The target was YoeB, an endoribonuclease from Actinomycetes; the sequence used may be only one domain of the protein. The binding site was largely helical, with aromatic and aliphatic side chains such as W32, Y35 and L36 among the charged E29, D33 and R43, and it extended to a loop bearing P26 and W27.

Target sequence: MARGNHGVGSRSHPLPTARSRPTPGPWDENAWDDYLWWQAQDRKVLRRINTLLTDIQRNGNDGIGKPEALKHDFAGYWSRRITDEHRLVYKIHANEIRVAACRYHYG

The binder was a nanobody of 121 residues, numbered here sequentially rather than by an antibody scheme. It met the site with all three CDR loops and part of its framework.

Starting nanobody: QVQLQESGGGLVQAGGSLRLSCAASGRTSSIKIMGWFRQAPGTEREFVAAIRWSSGNTYYADSVKGRFTISIDKAKNTVYLQMNSLKPEDTAVYYCAAIALEGGYLPTEYWGQGTQVTVSS

Every structure and outcome below was a computed prediction, and none was measured in a laboratory. Each candidate was made from, and compared with, the best design so far, called the reference. Swaps always refer to the nanobody.

## Candidate 1: R52P

In CDR2, R52 formed salt bridges with target E29 and D33 and lay against target W32. Replacing it with proline left predicted affinity about the same, and the swap was not kept. P52 touched only target L36, so the salt bridges appeared dispensable, perhaps because exposed charges are nearly as well satisfied by water.

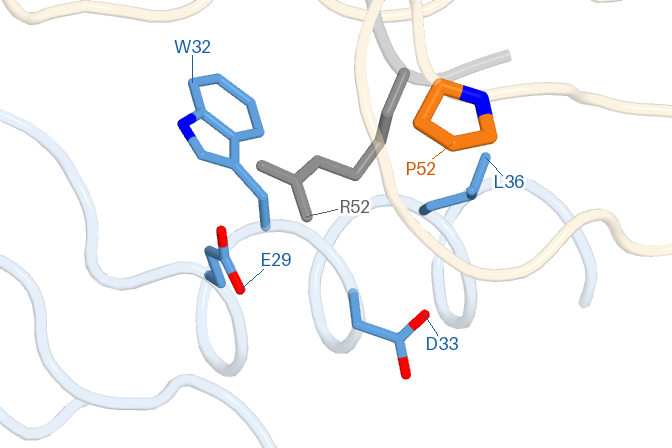
R52P is shown near target E29, W32, D33 and L36, with the old side chain gray, the new one orange and target residues blue. Dashes in these pictures mark polar contacts in a single prediction; some don't hold up in repeat predictions, and the text doesn't count them.

## Candidate 2: I99L+E109M

In CDR3, I99 rested on target Y35, and E109 paired with target R43. Predicted affinity decreased, and both swaps were dropped. L99 reached target W32 as well as Y35, while M109 traded the salt bridge for contact with target Q39. The nanobody's R45 now lay near target R43, so uncompensated positive charge may have contributed.

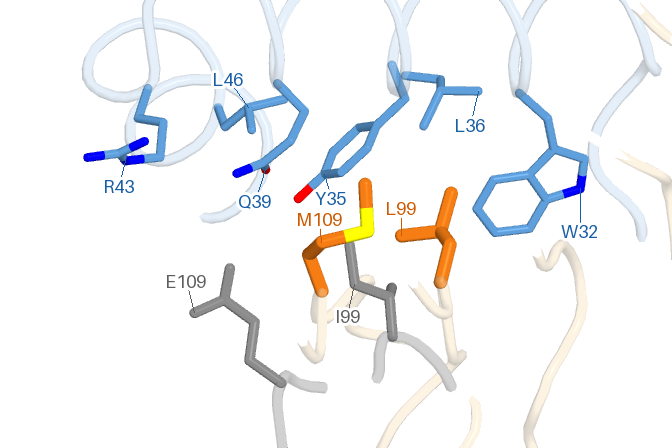
I99L+E109M is shown with target W32, Y35, Q39 and R43.

## Candidate 3: S54T+Y105S

S54 in CDR2 only grazed target E29. Y105 in CDR3 contacted target P26 and I97, and its backbone hydrogen-bonded to target W27. Predicted affinity hardly moved, and the reference stood. T54 made no lasting contact, while S105 still touched target I97 and hydrogen-bonded to its backbone, possibly offsetting the loss of the ring.

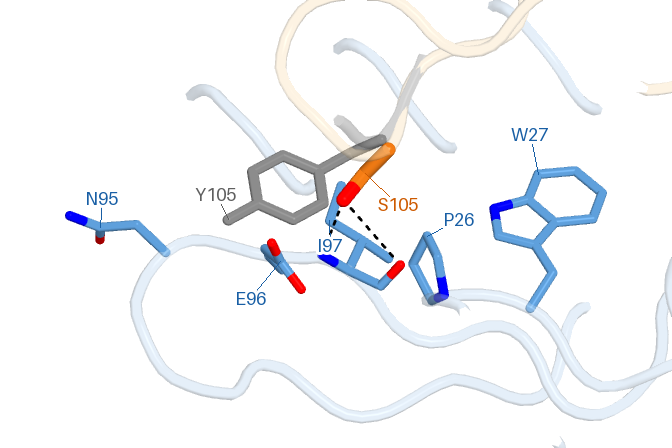
Y105S is shown with target P26, W27 and I97.

## Candidate 4: I99H+L106V

These CDR3 swaps replaced I99, on target Y35, and L106, on target L53. Predicted affinity increased, and the candidate became the reference. H99 kept the Y35 contact and added a hydrogen bond to target Q39, whose amide suits a polar partner. The shorter V106 touched target N50, L53 and T54, and neighboring P107 gained target W32. Either swap could have supplied the benefit.

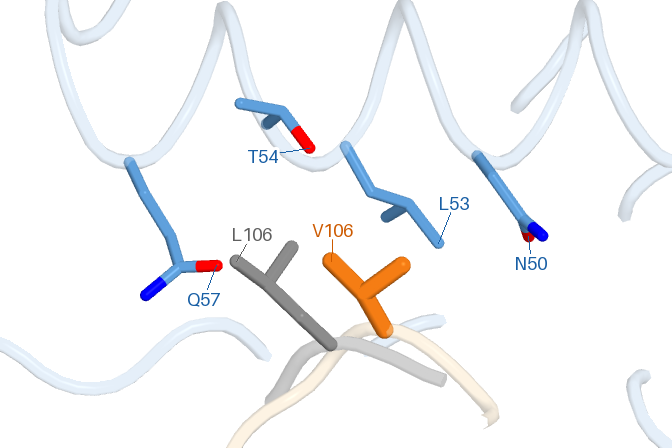
L106V is shown with target N50, L53 and T54.

## Candidate 5: I51V

I51 in CDR2 had no persistent contact with the target. With valine there, predicted affinity was essentially unchanged, and isoleucine stayed. V51 merely brushed target L36, so the missing methyl group probably mattered little to the interface.

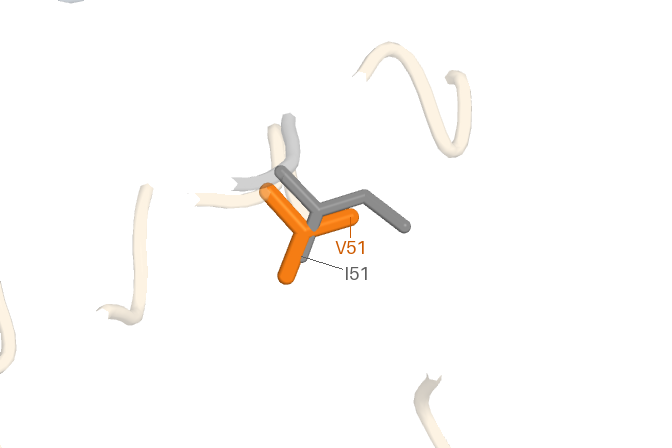
I51V is shown with no target residue close enough to draw.

## Candidate 6: Y105F

Y105 now lay against target P26, E96 and I97, with hydrogen bonds to target W27 and the I97 backbone. Removing its hydroxyl increased predicted affinity, making this the new reference. F105 lost the bond to I97 but kept the backbone bond to W27, and it contacted target P26, L53, I56, Q57 and I97. Without a hydroxyl to satisfy, the ring probably settled more fully into this largely nonpolar pocket.

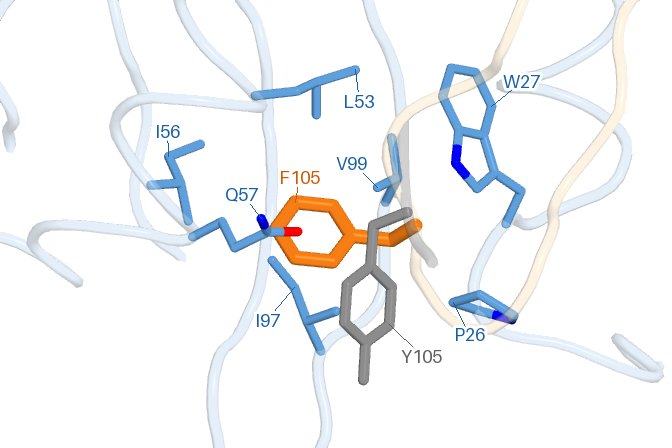
Y105F is shown with target P26, W27, L53, I56, Q57 and I97.

## Candidate 7: S54T

This time S54, at the fringe near target E29, was changed alone. Predicted affinity held level, and the swap was set aside. T54 again found no steady partner. Nearby N57 of the nanobody regained a hydrogen bond to target D33, without evident benefit.

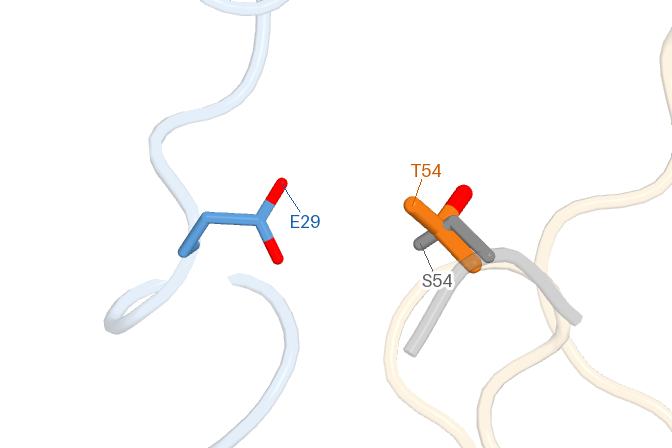
S54T is shown beside target E29.

## Candidate 8: L101Y+P107L

In CDR3, L101 contacted target P26, W27 and W32, while P107 contacted target W27, W32 and Y35. Predicted affinity decreased sharply, and neither swap survived. Y101 shifted to target P24 and hydrogen-bonded to W27, and L107 kept proline's partners and added a backbone bond to target N50. However, F105 lost its bond to W27 and its contact with target I56, and R52 lost one salt bridge. A bulkier residue at 101, or the loss of proline's rigidity, may have unseated the loop.

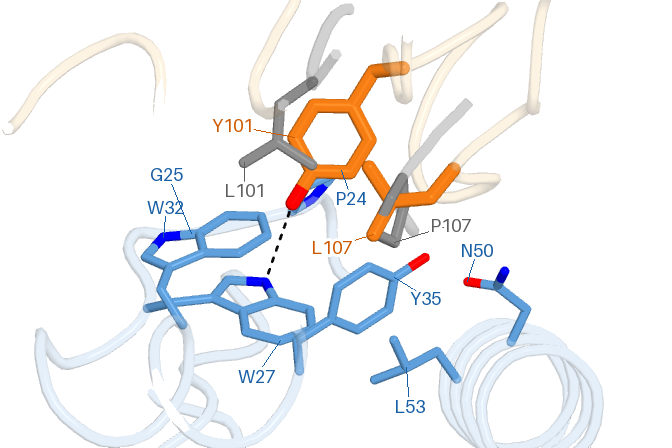
L101Y+P107L is shown with target P24, W27, W32, Y35 and N50.

## Candidate 9: V106T

V106 sat against target L53. Threonine, similar in shape but with a hydroxyl replacing one methyl, decreased predicted affinity, so valine remained. T106 touched target N50 instead of L53, suggesting that this position needed a nonpolar surface to hold the leucine.

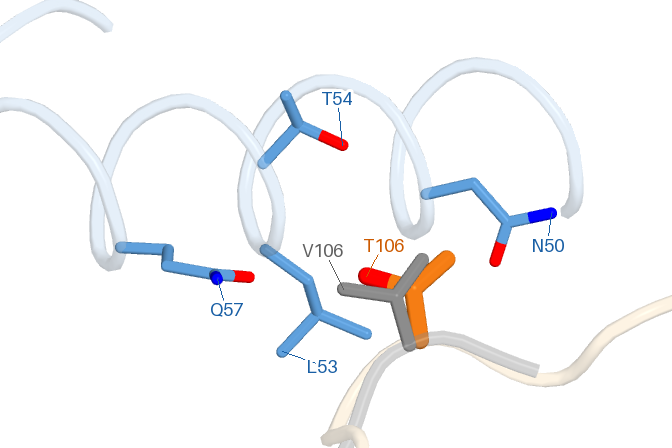
V106T is shown with target N50, L53 and T54.

## Candidate 10: L101F+V106I

Both swaps enlarged nonpolar residues: L101, on target P26, W27 and W32, and V106, on target L53. The result was a decrease in predicted affinity, and the pair was discarded. F101 kept the same partners and I106 added target T54, but F105 no longer reached target I56 and H99 lay less closely against target Q39. Extra bulk at either position may have displaced its neighbors.

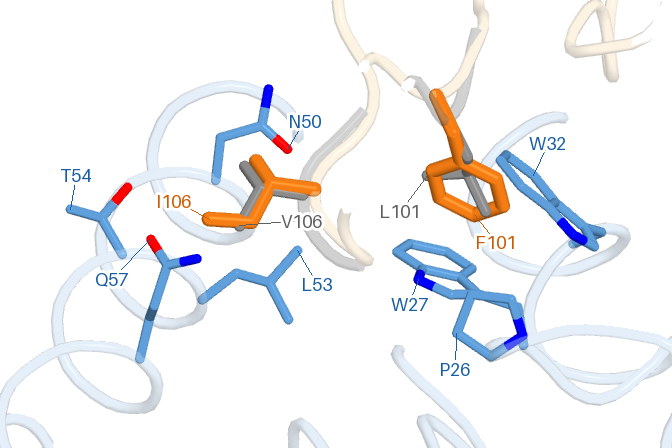
L101F+V106I is shown with target P26, W27, W32, L53 and T54.

## Candidate 11: R52V+H99F

R52 bridged target E29 and D33 and contacted W32 and L36; H99 touched target Y35 and hydrogen-bonded to Q39. Predicted affinity decreased steeply, leaving the reference in place. V52 scarcely reached the target, and F99 touched only Q39, with no means of hydrogen bonding through its ring. Since R52P had been tolerated, H99F was the likelier cause, although valine need not behave like proline.

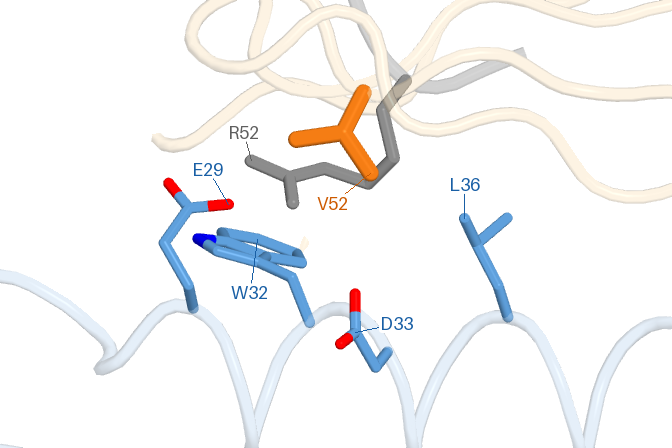
R52V is shown with target E29, W32, D33 and L36.

## Candidate 12: I33G+P107V

I33 in CDR1 covered target W32 and L36, and P107 lay on target W27, W32 and Y35. A large decrease in predicted affinity ruled the pair out. G33 made no steady contact, whereas V107 retained all three partners. Uncovering the nonpolar patch was a plausible cause, but both swaps could also have loosened the backbone.

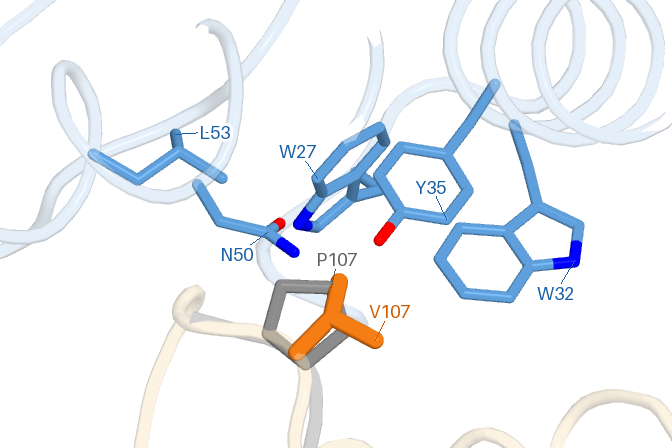
P107V is shown with target W27, W32 and Y35.

## Candidate 13: F105S

F105 occupied the pocket formed by target P26, L53, I56, Q57 and I97. Serine decreased predicted affinity and was not adopted. S105 hydrogen-bonded to target W27 and the I97 backbone, but of the pocket residues it touched only I97. Serine had roughly matched tyrosine in candidate 3, so the advantage seemed to lie in phenylalanine's fuller nonpolar packing rather than in any aromatic ring.

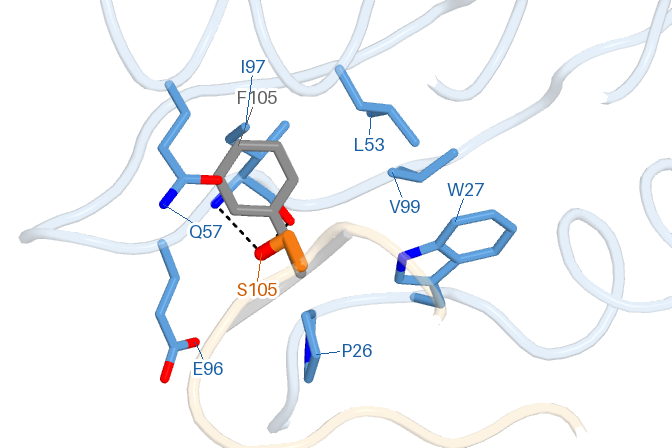
F105S is shown with target P26, W27, L53, Q57 and I97.

## Candidate 14: Y59R+G104S

Y59 in CDR2 hydrogen-bonded to target D33 and rested on L36, while G104 in CDR3 skimmed target P26. Predicted affinity showed no clear change, and neither swap was retained. R59 contacted target L36 and W37 but approached the like-charged target R103, effects that may have cancelled. S104 remained peripheral, and the nanobody's N57 bonded to D33.

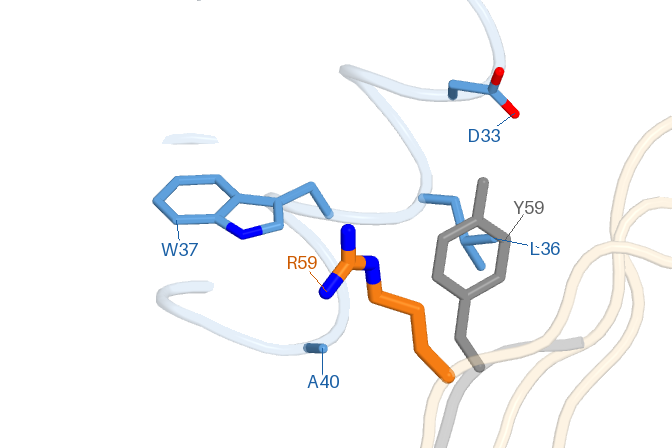
Y59R is shown with target D33, L36 and W37.

## Candidate 15: Y59H

Y59, with its contacts to target D33 and L36, was next replaced alone. Predicted affinity stayed much as it was, and so did the reference. H59 gave up the hydrogen bond and lay against target L36, W37 and A40, apparently an even exchange.

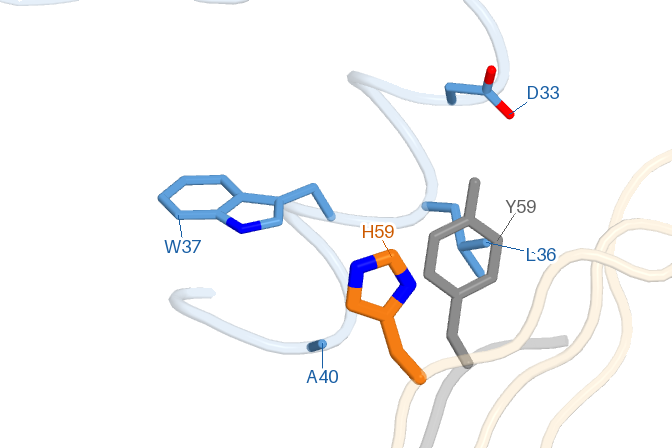
Y59H is shown with target D33, L36, W37 and A40.

## Candidate 16: Y59I+H99T

This pair replaced Y59, on target D33 and L36, and H99, on target Y35 and Q39. Predicted affinity increased, and both swaps entered the reference. I59 contacted target L36, W37 and A40, while the nanobody's N57 bonded to D33. T99 left Y35 but preserved the hydrogen bond to Q39. Isoleucine may have suited the nonpolar patch better than histidine, which had the same partners, though its effect could not be separated from that of T99.

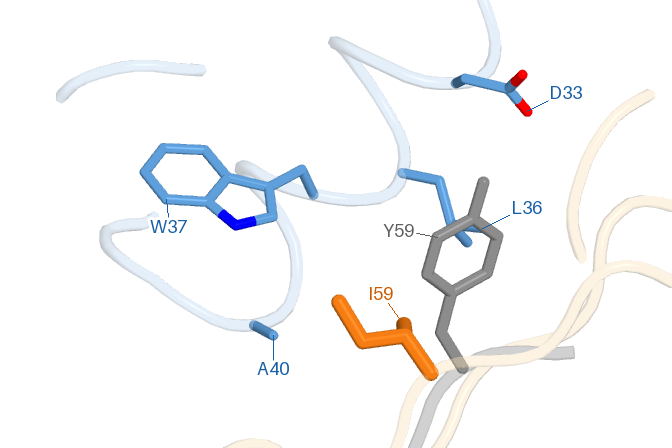
Y59I is shown with target D33, L36, W37 and A40.

## Candidate 17: T99V+L101F

T99 hydrogen-bonded to target Q39, and L101 lay on target P26, W27 and W32. Predicted affinity decreased, so both residues were left as they were. V99, lacking a hydroxyl, touched target Y35 instead of Q39. F101 and F105 both exchanged target P26 for P24, and the F105 backbone bonded to target Q57 instead of W27. The lost bond at 99 and the added bulk at 101 were both plausible causes.

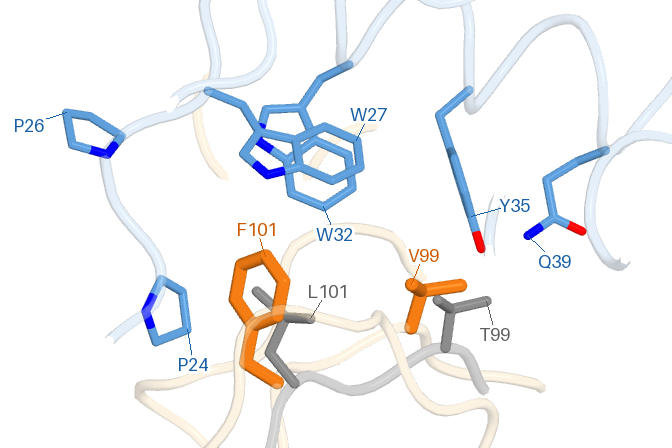
T99V+L101F is shown with target P24, P26, W27, W32, Y35 and Q39.

## Candidate 18: A50Y

A50 in CDR2 made only glancing contact with target L36. Tyrosine produced a large decrease in predicted affinity and was rejected. Y50 contacted target L36, Q39 and A40, but framework residue F47 lost its contact with Q39. The ring probably crowded a space where the two proteins already fitted closely.

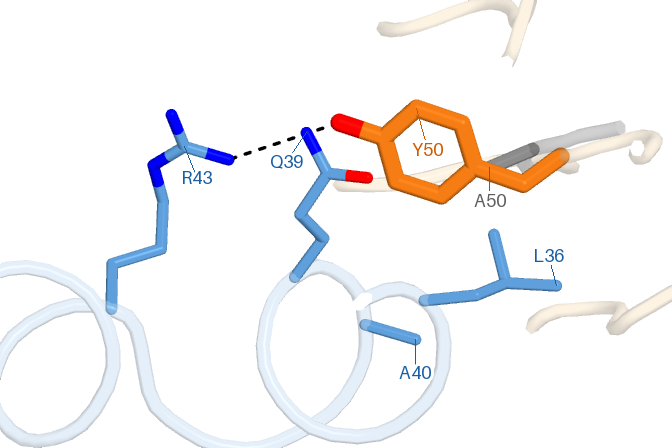
A50Y is shown with target L36, Q39 and A40.

## The final design

Candidate 16 was the best overall, differing from the start by Y59I+I99T+Y105F+L106V. Its predicted affinity was far higher than that of the starting nanobody, and its interface was modelled with confidence.

Final nanobody: QVQLQESGGGLVQAGGSLRLSCAASGRTSSIKIMGWFRQAPGTEREFVAAIRWSSGNTIYADSVKGRFTISIDKAKNTVYLQMNSLKPEDTAVYYCAATALEGGFVPTEYWGQGTQVTVSS

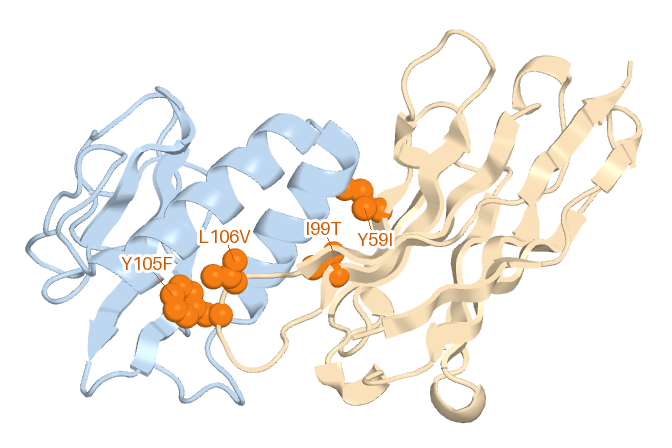
The final complex is shown with the target pale blue, the nanobody pale orange and the side chains that differ from the start as orange spheres.

## What the predictions favored

The predictions favored a closely fitted, mostly nonpolar CDR3. The clearest evidence came from single swaps: phenylalanine surpassed tyrosine and serine at 105, in the pocket beside target L53, I56 and I97, and valine surpassed threonine at 106, against target L53. L101 and P107 covered target W27 and W32, and I33 covered W32 and L36. Every candidate that altered these three fared worse, though each carried two swaps.

At 99, the favored designs had a polar side chain able to hydrogen-bond to target Q39, and the best paired threonine there with isoleucine at 59, against target L36, W37 and A40. Keeping E109 opposite target R43 also appeared prudent. These preferences likewise rested on paired swaps. Positions 51, 54 and 104 tolerated the small changes tried, and even the salt bridges of R52 could be lost to proline at little predicted cost.

The changes to avoid were a large side chain at 50, polar groups at 105 or 106 and, less certainly, an aromatic ring at 101, glycine at 33 or the loss of proline at 107. Added bulk tended to be disfavored where it disturbed neighboring contacts, even when the new side chain touched more of the target.